A nanobody on a bacterial elongation factor-like protein, one design at a time

The target is a translation elongation factor-like protein from bacteria, possibly a single domain of it. The binder is a nanobody of 126 residues, numbered straight along the chain rather than by an antibody scheme. Both the structures and the verdicts here are computed: "better" and "worse" come from predicted interfaces, and nobody has measured an affinity.

Target sequence: MFSEGVRSDQVVGEITHFFPRIQVVVVKMLKGSMRMGDRVRIKGKTTDFTQPVRSMQIESVDVKVVRKGQIIGLKVEQEARVGDKVYKLP

Starting nanobody: QVQLVESGGGLVQAGGSLRLSCAVSGRISKNIIIGWFRQAPGKEREFVAGILPKEPVSYVADSAKGRFTISRDNAKNSVYLQMDSLKPEDTALYYCAAIEPTKKREDTNPDKQMYWGQGTQVTVSS

In silico complex, binder last:
């Protein structure tokens, strides 16, 4: 039986900042990797949505892949909050 | 209160470069973005680039990618926008802004989390 919730082993990052005027979150990568075009779920106490990764930047430069330890700007389609988790979907 | 003073604007030929500076003073949250917006005549202000004070994180809008670089000098409490390969469509009033990251509810007007400088004019002649 499959759980419809998210699994903790899919967590790749945590949101440390949200800037609604520009629709960007700052994500600290905690484990694994995230690539352009991946589907991700952003989930927290009041947040739950899925989107593709459409724009990621490090130091104002577009990047195709990010990994543990990196801190990135990620364009988001909906509101998120500090502390929300980013889950990589299959 | 956060205070922002822009400088470095001017007239430049297409293809040229300018470096804008934003002197930041007053009470600054560690989670605030310092960024640049611009407003061309008849248009709304649009985001150009932003940088966090303590993280190696900066973000550039699509219109500025590959041409503009944002940087920070913490010793001088300043943020810089290096603008290269300037085009006439870059002509605008450029504002430094402080952007608060915190939102309690989605219906809060995000412009109320903004602090603005007075602007510096950039004019790019063809």
């Amino acid at each position: 039986m499959f759980s419809e919730g998210v699994r903790s082993d899919q967590v790749v990052g945590e949101i440390t900042h949200f800037f609604p005027r520009i629709q960007v979150v700052v994500v600290k990568m905690l484990k694994g990797s995230m690539r352009m075009g991946d589907r991700v779920r952003i989930k927290g106490k009041t947040t739950d949505f899925t989107q593709p990764v459409r724009s990621m930047q490090i130091e104002s430069v577009d990047v195709k892949v990010v990994r543990k330890g990196q801190i990135i700007g990620l364009k988001v389609e909906q509101e998120a909050r500090v502390g929300d988790k980013v889950y990589k979907l299959p | 209160q956060v205070q922002l003073v822009e400088s470095g604007g001017g007239l430049v030929q297409a293809g040229g470069s300018l470096r804008l500076s934003c002197a930041v003073s007053g009470r600054i949250s560690k989670n605030i973005i310092i960024g640049w917006f611009r407003q061309a005549p008849g248009k709304e202000r649009e985001f150009v680039a932003g940088i966090l004070p303590k993280e190696p994180v900066s973000y550039v809008a699509d219109s500025a990618k590959g041409r503009f670089t944002i940087s920070r000098d913490n010793a001088k409490n300043s943020v810089y926008l290096q603008m290269d390969s300037l085009k006439p469509e870059d002509t605008a009033l450029y504002y430094c802004a402080a952007i608060e990251p915190t939102k309690k509810r989605e219906d809060t007007n995000p412009d109320k989390q903004m602090y603005w400088g007075q602007g510096t004019q950039v004019t790019v002649s063809s």

How does the starting design sit? In the model, it lies across target strands carrying His17, Phe19, Val24, Val26, Ser55 and Gln57, and reaches into the loops beside them. From CDR1, Ile33 rests on Phe19 and Asn31 hydrogen-bonds to His17. From CDR2, Leu52 covers His17, Phe19 and Val26, Val57 meets Val26 and Ile71, Ser58 hydrogen-bonds with Ser60, and Tyr59 lies over Val24, Gln57 and Gly73 while hydrogen-bonding to Ser55. From CDR3, Pro101 touches Phe19 and Asp111 forms a salt bridge with Arg21. Framework Lys65 pairs with Asp62. So the surface is mixed: a greasy strip, a polar edge and a few charges. Each design below is compared with the reference, meaning the best design so far.

Design 1. Take P101S, in CDR3. In the reference, Pro101 rests on the target's Phe19 and makes no hydrogen bond. Is this binder a worse binder after P101S than the reference is?

Result: No, it is predicted to bind better. Ser101 touches both His17 and Phe19, and its side chain hydrogen-bonds to the backbone of Phe18. A likely reason is that serine's small polar side chain can satisfy a backbone group that proline's cannot. P101S is carried forward into the new reference.

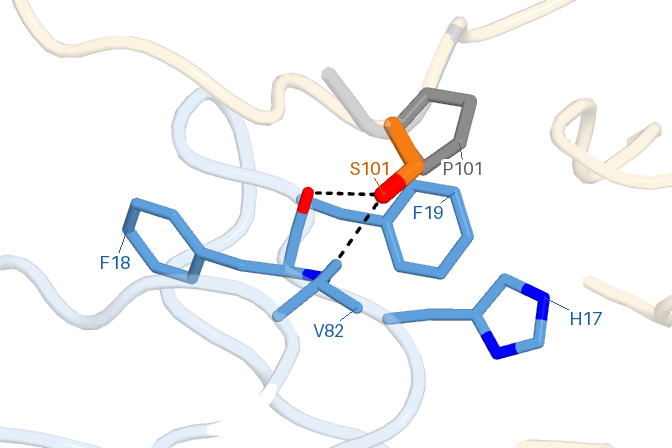
Close-up of P101S near target residues His17, Phe18, Phe19 and Val82, with the old side chain gray, the new one orange and the target's residues blue. Each close-up shows one of several predicted models, with close polar atoms joined by dashes; the description keeps to bonds found in a majority of the models.

Design 2. Now two CDR2 changes together, L52F/Y59S. Leu52 covers His17, Phe19 and Val26 of the target. Tyr59 lies against Val24, Gln57 and Gly73 and hydrogen-bonds to Ser55. Evaluate L52F/Y59S: better binder, worse binder, or equivalent?

Result: Worse binder, by a large predicted margin. The model no longer places either new residue reliably against the target, so there are no new contacts to interpret. Losing tyrosine's large aromatic ring may well contribute, but the pair alone cannot say which change does the harm. The reference stays as it is.

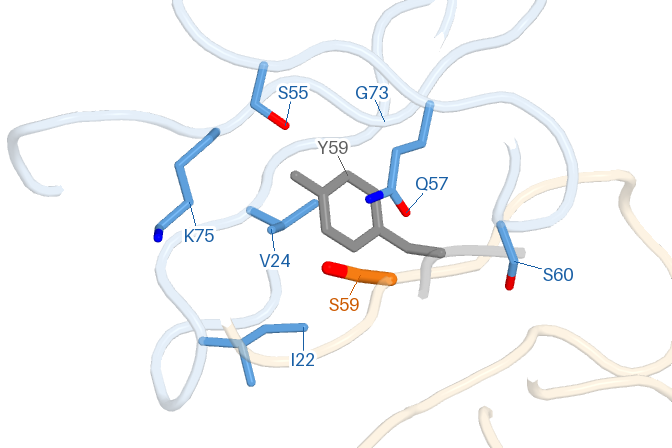
Close-up of Y59S near target residues Ile22, Val24, Ser55, Gln57, Ser60, Gly73 and Lys75.

Design 3. Back to CDR1, with I32F. Ile32 sits at the margin of the interface, making only slight contact with the target's Phe19. Rate I32F: helps, hurts, or neutral?

Result: Helps, according to the prediction. Yet Phe32 makes the same slight contact with Phe19 that Ile32 did, and no other contact is seen to change. The contacts therefore don't explain the gain. I32F joins P101S in the reference.

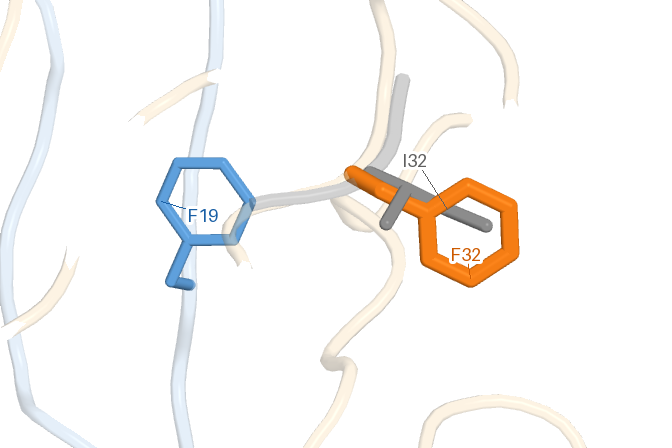
Close-up of I32F near target residue Phe19.

Design 4. Consider L52I, in CDR2. In the current reference, Leu52 rests on the target's His17 and Phe19. Isoleucine has the same number of carbons, branched closer to the backbone. Classify the effect of L52I on binding to the target as increased, decreased, or unchanged.

Result: Decreased, as predicted. Ile52 still touches His17 and Phe19, so the list of contacts shows no loss. The difference in branching may make for a poorer fit among these neighbors, though that is only an inference. Leu52 stays in the reference.

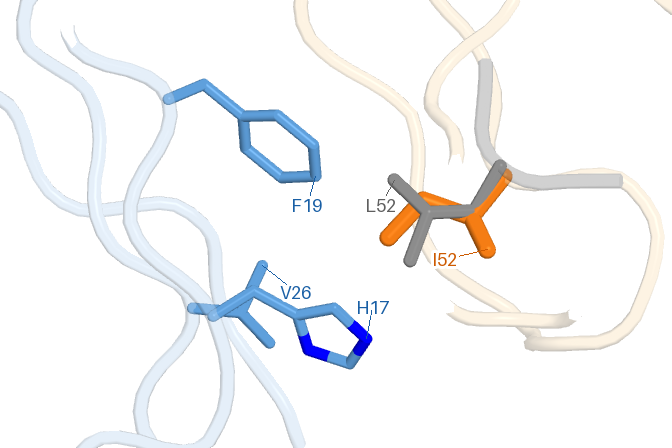
Close-up of L52I near target residues His17, Phe19 and Val26.

Design 5. Further along CDR2 comes V57H. Val57 lies against the target's Val26, one hydrophobic side chain on another. What happens to binding of the target when the binder carries V57H?

Result: Binding probably deteriorates. His57 leaves Val26 and rests on Ile72 instead. Histidine is larger and more polar than valine, which probably suits this greasy patch less well. The reference keeps Val57.

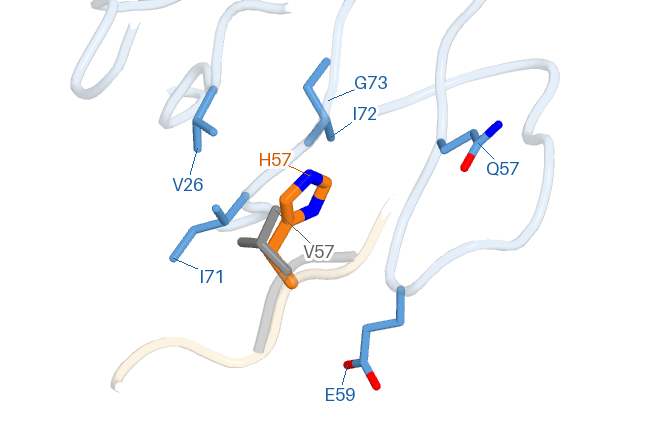
Close-up of V57H near target residues Val26, Gln57, Glu59, Ile71, Ile72 and Gly73.

Design 6. In CDR1, try I33M. Ile33 rests on the target's Phe19, in the greasy part of the interface. Methionine is also hydrophobic, but longer and more flexible. After I33M, how well does this binder bind?

Result: Probably better than before. Met33 keeps Phe19 and adds Ile22. Elsewhere, the binder's Ile99 now meets Ile22 too, and Pro110 touches Pro20 and Arg21. The longer side chain probably lets the binder cover more hydrophobic surface. The reference now carries P101S, I32F and I33M.

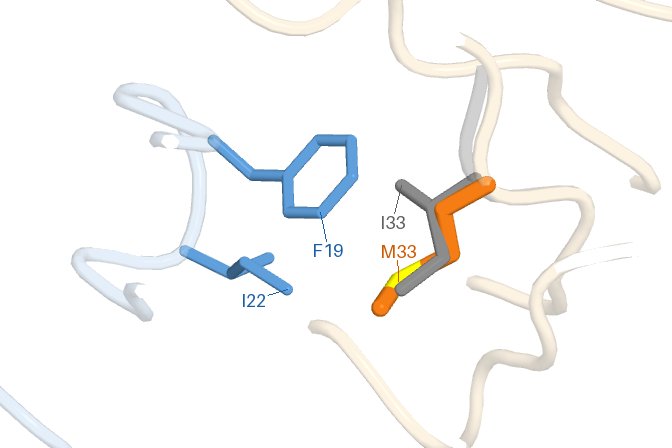
Close-up of I33M near target residues Phe19 and Ile22.

Design 7. Return to position 52 in CDR2, this time with L52S. Leu52 rests on the target's His17 and Phe19; serine is small and polar. Is this binder a worse binder after L52S than the reference is?

Result: Yes, it is predicted to bind worse. Ser52 makes no lasting contact with the target, and the binder's Met33 loses its touch on Ile22. The likely reason is that serine is too short and too polar to replace leucine's hydrophobic cover. Leu52 remains.

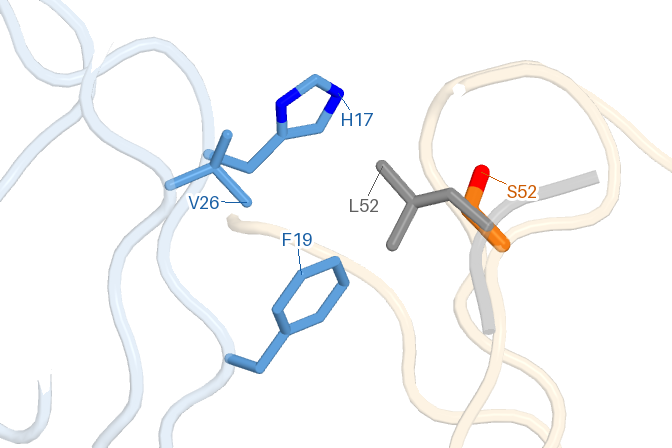
Close-up of L52S near target residues His17, Phe19 and Val26.

Design 8. Next in CDR2 is Y59T, made alone. Tyr59 lies against the target's Val24, Gln57 and Gly73, hydrogen-bonds to Ser55, and uses its backbone to hydrogen-bond to Ser60. Threonine keeps a hydroxyl but has no ring. Evaluate Y59T: better binder, worse binder, or equivalent?

Result: Worse binder, with a large predicted loss. Thr59 hydrogen-bonds to Gln57 and keeps the backbone bond to Ser60, but the broad contact and the bond to Ser55 are gone. Nearby, Leu52 loses His17 and Trp116 loses Arg21. A small side chain probably cannot cover what the tyrosine ring covers, and one hydrogen bond does not make up for it. Tyr59 stays.

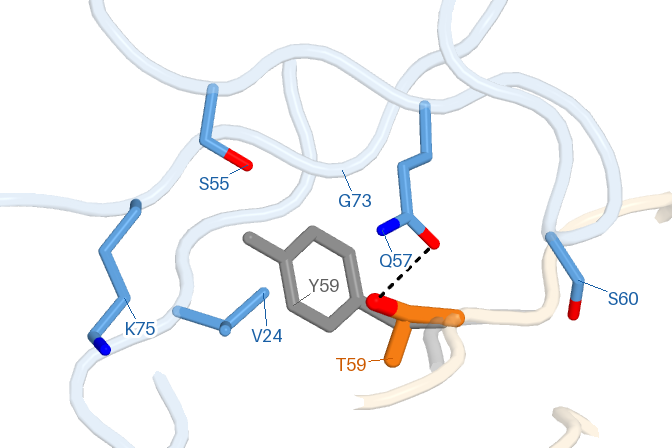
Close-up of Y59T near target residues Val24, Ser55, Gln57, Ser60, Gly73 and Lys75.

Design 9. Its neighbor in CDR2 is changed by S58I. Ser58 touches the target's Glu59 and is hydrogen-bonded to Ser60 in several ways, through both its backbone and its side chain. Rate S58I: helps, hurts, or neutral?

Result: Hurts, in the prediction. Ile58 rests on Glu59 and Ser60, but the hydrogen bonds to Ser60 disappear. In CDR3, Asp111 also loses its salt bridge with Arg21. Isoleucine's side chain cannot hydrogen-bond, so it is probably a poor match for this polar edge. Ser58 is kept.

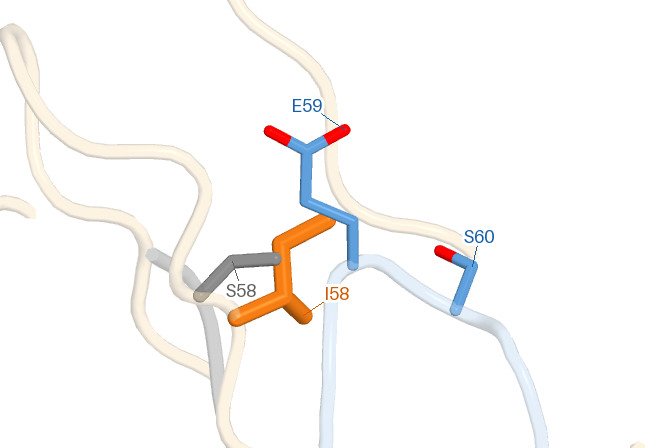
Close-up of S58I near target residues Glu59 and Ser60.

Design 10. In CDR3, E100R swaps a negative charge for a positive one. Glu100 makes only passing contact with the target's Phe18, Phe19 and Pro20. Classify the effect of E100R on binding to the target as increased, decreased, or unchanged.

Result: Unchanged, or nearly so, as predicted. Arg100 has the same passing contacts, while Pro110 elsewhere loses its touch on Pro20. With no charged partner in contact before or after, the reversal probably has little to act on. The reference keeps Glu100.

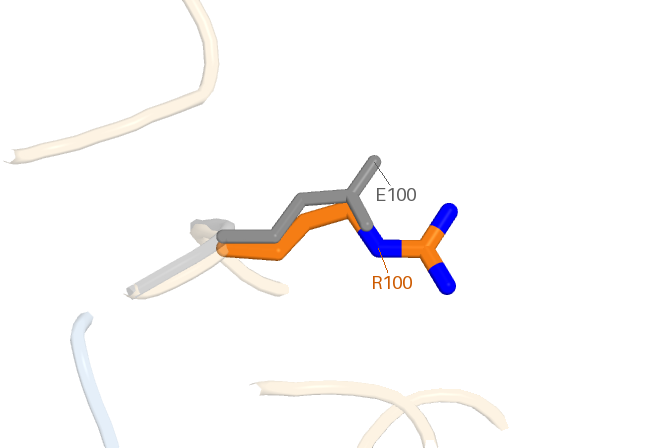
Close-up of E100R, with no target residue near enough to be drawn.

Design 11. Next to it is Ser101, changed here by S101W. Ser101 touches the target's His17 and Phe19 and hydrogen-bonds to the backbone of Phe18. Tryptophan offers a far larger aromatic surface. What happens to binding of the target when the binder carries S101W?

Result: Binding probably deteriorates, and by a lot. Trp101 touches His17, Phe19 and also Val82, but the hydrogen bond to Phe18 is lost. Elsewhere, Arg105 gains a salt bridge with Glu79 yet comes close to the like-charged Arg81, and Trp116 loses Arg21. The added bulk probably disturbs a place that suits a small residue. Ser101 stays.

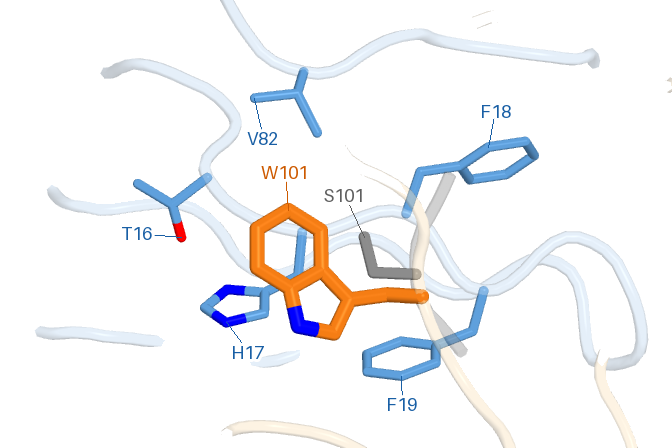
Close-up of S101W near target residues Thr16, His17, Phe18, Phe19 and Val82.

Design 12. Two changes come together, L52I/I99M. Leu52, in CDR2, rests on the target's His17 and Phe19. Ile99, in CDR3, rests on Phe19 and Ile22. After L52I/I99M, how well does this binder bind?

Result: Probably better than before. Ile52 and Met99 keep the same partners as the residues they replace, while Met33 loses Ile22 and Val57 loses Ile71. The contacts don't explain the gain. L52I alone was predicted to be worse, but that was before Met33 was present, so the credit cannot be assigned to Met99 or to either change by itself. Both enter the reference.

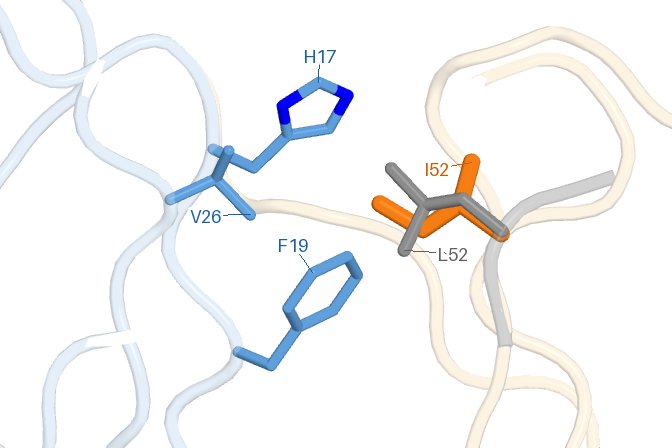
Close-up of L52I near target residues His17, Phe19 and Val26.

Design 13. In CDR3, consider T102E. Thr102 pairs backbone to backbone with the target's Phe18, and also rests on Phe18 and Pro20. Is this binder a worse binder after T102E than the reference is?

Result: No, it is predicted to bind about the same. Glu102 keeps the backbone pairing and the contact with Pro20, but no longer rests on Phe18. Because the backbone bond does not depend on the side chain's chemistry, its survival may help explain the tolerance. Thr102 stays in the reference.

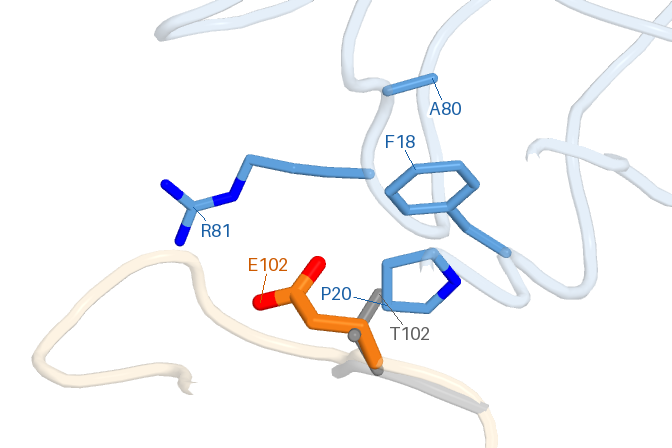
Close-up of T102E near target residues Phe18, Pro20, Ala80 and Arg81.

Design 14. In CDR2, P56D puts a negative charge where proline was. Pro56 rests on the target's Ile71. Evaluate P56D: better binder, worse binder, or equivalent?

Result: Equivalent, as far as the prediction can tell. Asp56 gives up Ile71 and comes near Glu59, which has the same charge. That would suggest some cost, but none is clearly predicted, so the contacts don't account for the verdict. Pro56 is kept.

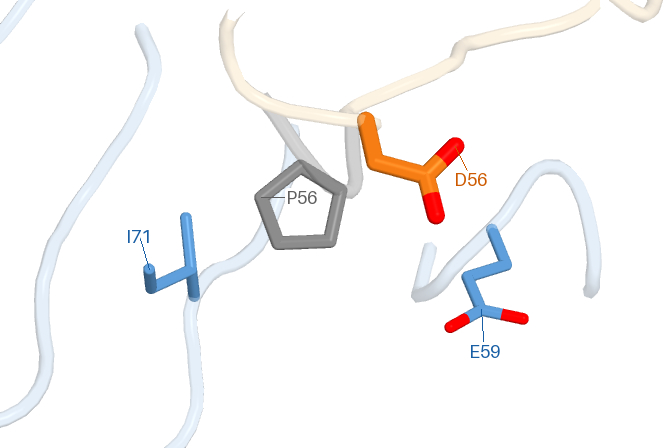
Close-up of P56D near target residues Glu59 and Ile71.

Design 15. What if those two changes are combined, as P56D/T102E? Pro56 rests on the target's Ile71, and Thr102 pairs with the backbone of Phe18 and rests on Phe18 and Pro20. Rate P56D/T102E: helps, hurts, or neutral?

Result: Neutral, in the prediction. Asp56 has no lasting contact, Glu102 only grazes Phe18, and Tyr59 loses its backbone hydrogen bond to Ser60. Despite these losses the verdict matches that of each change alone; the contacts do not say why. The reference is unchanged.

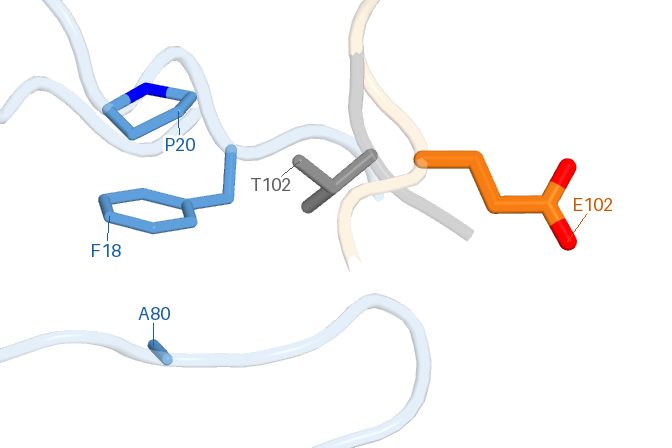
Close-up of T102E near target residues Phe18, Pro20 and Ala80.

Design 16. Later in CDR3 comes T108S, which removes one methyl group. Thr108 hydrogen-bonds to the target's Glu79 and rests against it. Classify the effect of T108S on binding to the target as increased, decreased, or unchanged.

Result: Unchanged, or close to it, as predicted. Ser108 keeps only slight contact with Glu79, and the hydrogen bond is no longer seen. That bond probably contributes little to the predicted binding. Thr108 stays.

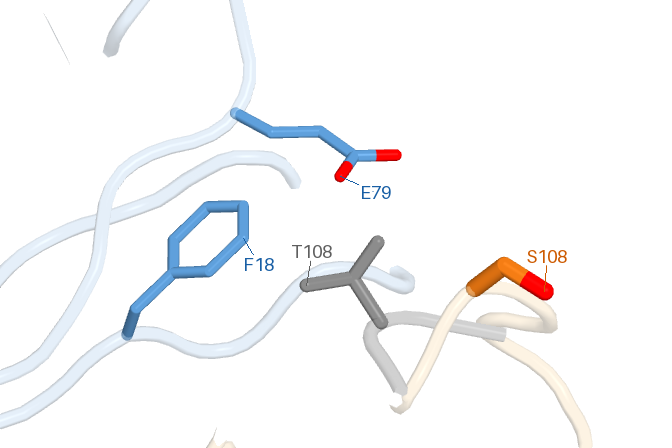
Close-up of T108S near target residues Phe18 and Glu79.

Design 17. Near the end of CDR3, M114L exchanges one hydrophobic residue for another. Met114 rests on the target's Arg21. What happens to binding of the target when the binder carries M114L?

Result: Binding probably stays level. Leu114 rests on Arg21 just as Met114 did. The two side chains are similar in size and both are nonpolar, which probably makes them interchangeable here. Met114 remains.

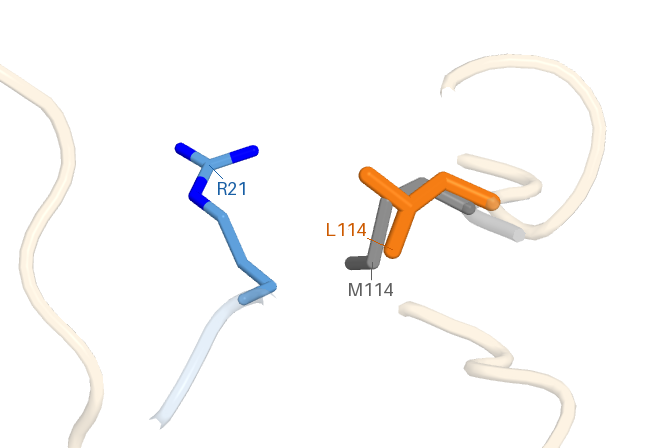
Close-up of M114L near target residue Arg21.

The best design overall is therefore the reference set by design 12, carrying I32F, I33M, L52I, I99M and P101S. It is predicted to be far better than the start, with a confidently modelled interface.

Final nanobody: QVQLVESGGGLVQAGGSLRLSCAVSGRISKNFMIGWFRQAPGKEREFVAGIIPKEPVSYVADSAKGRFTISRDNAKNSVYLQMDSLKPEDTALYYCAAMESTKKREDTNPDKQMYWGQGTQVTVSS

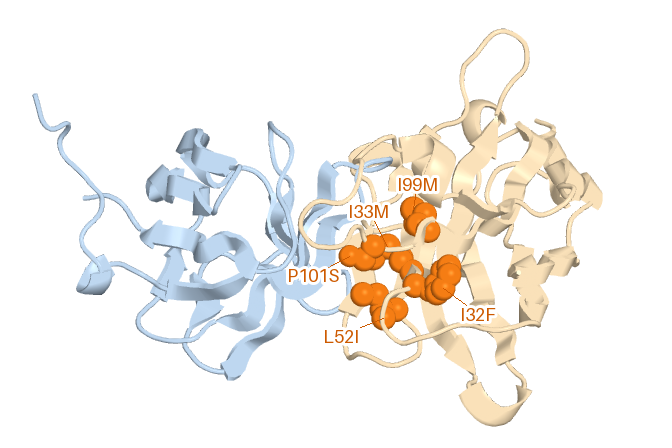
The whole final complex, with the target pale blue, the binder pale orange, and the side chains that differ from the start shown as orange spheres.

What does this target want from a binder? The predictions favor hydrophobic side chains over the strip formed by His17, Phe19, Ile22 and Val26. Binder position 33 does well with a long, flexible methionine. Position 52 needs a hydrophobic residue: serine is predicted to be worse, and isoleucine is favored only in company with Met99 and Met33, so the choice between leucine and isoleucine depends on context. Position 57 favors valine over histidine.

Position 59 wants tyrosine, whose ring covers Val24, Gln57 and Gly73 while it also bonds to Ser55; threonine costs a great deal in the predictions. Position 58 wants a small polar residue facing Ser60, and isoleucine is best avoided there. Position 101 wants serine, which reaches the backbone of Phe18, rather than proline or, above all, bulky tryptophan. Phenylalanine at 32 is favored for reasons the contacts leave open.

Positions 56, 100, 102, 108 and 114 tolerate the particular changes tried, so they are the freer places to vary. The salt bridges from Asp111 to Arg21 and from Lys65 to Asp62 look worth keeping, although neither residue was itself changed. The broader lesson is that a longer list of contacts does not guarantee a better prediction: at this surface, the kind of side chain and its fit matter as much as how much it touches.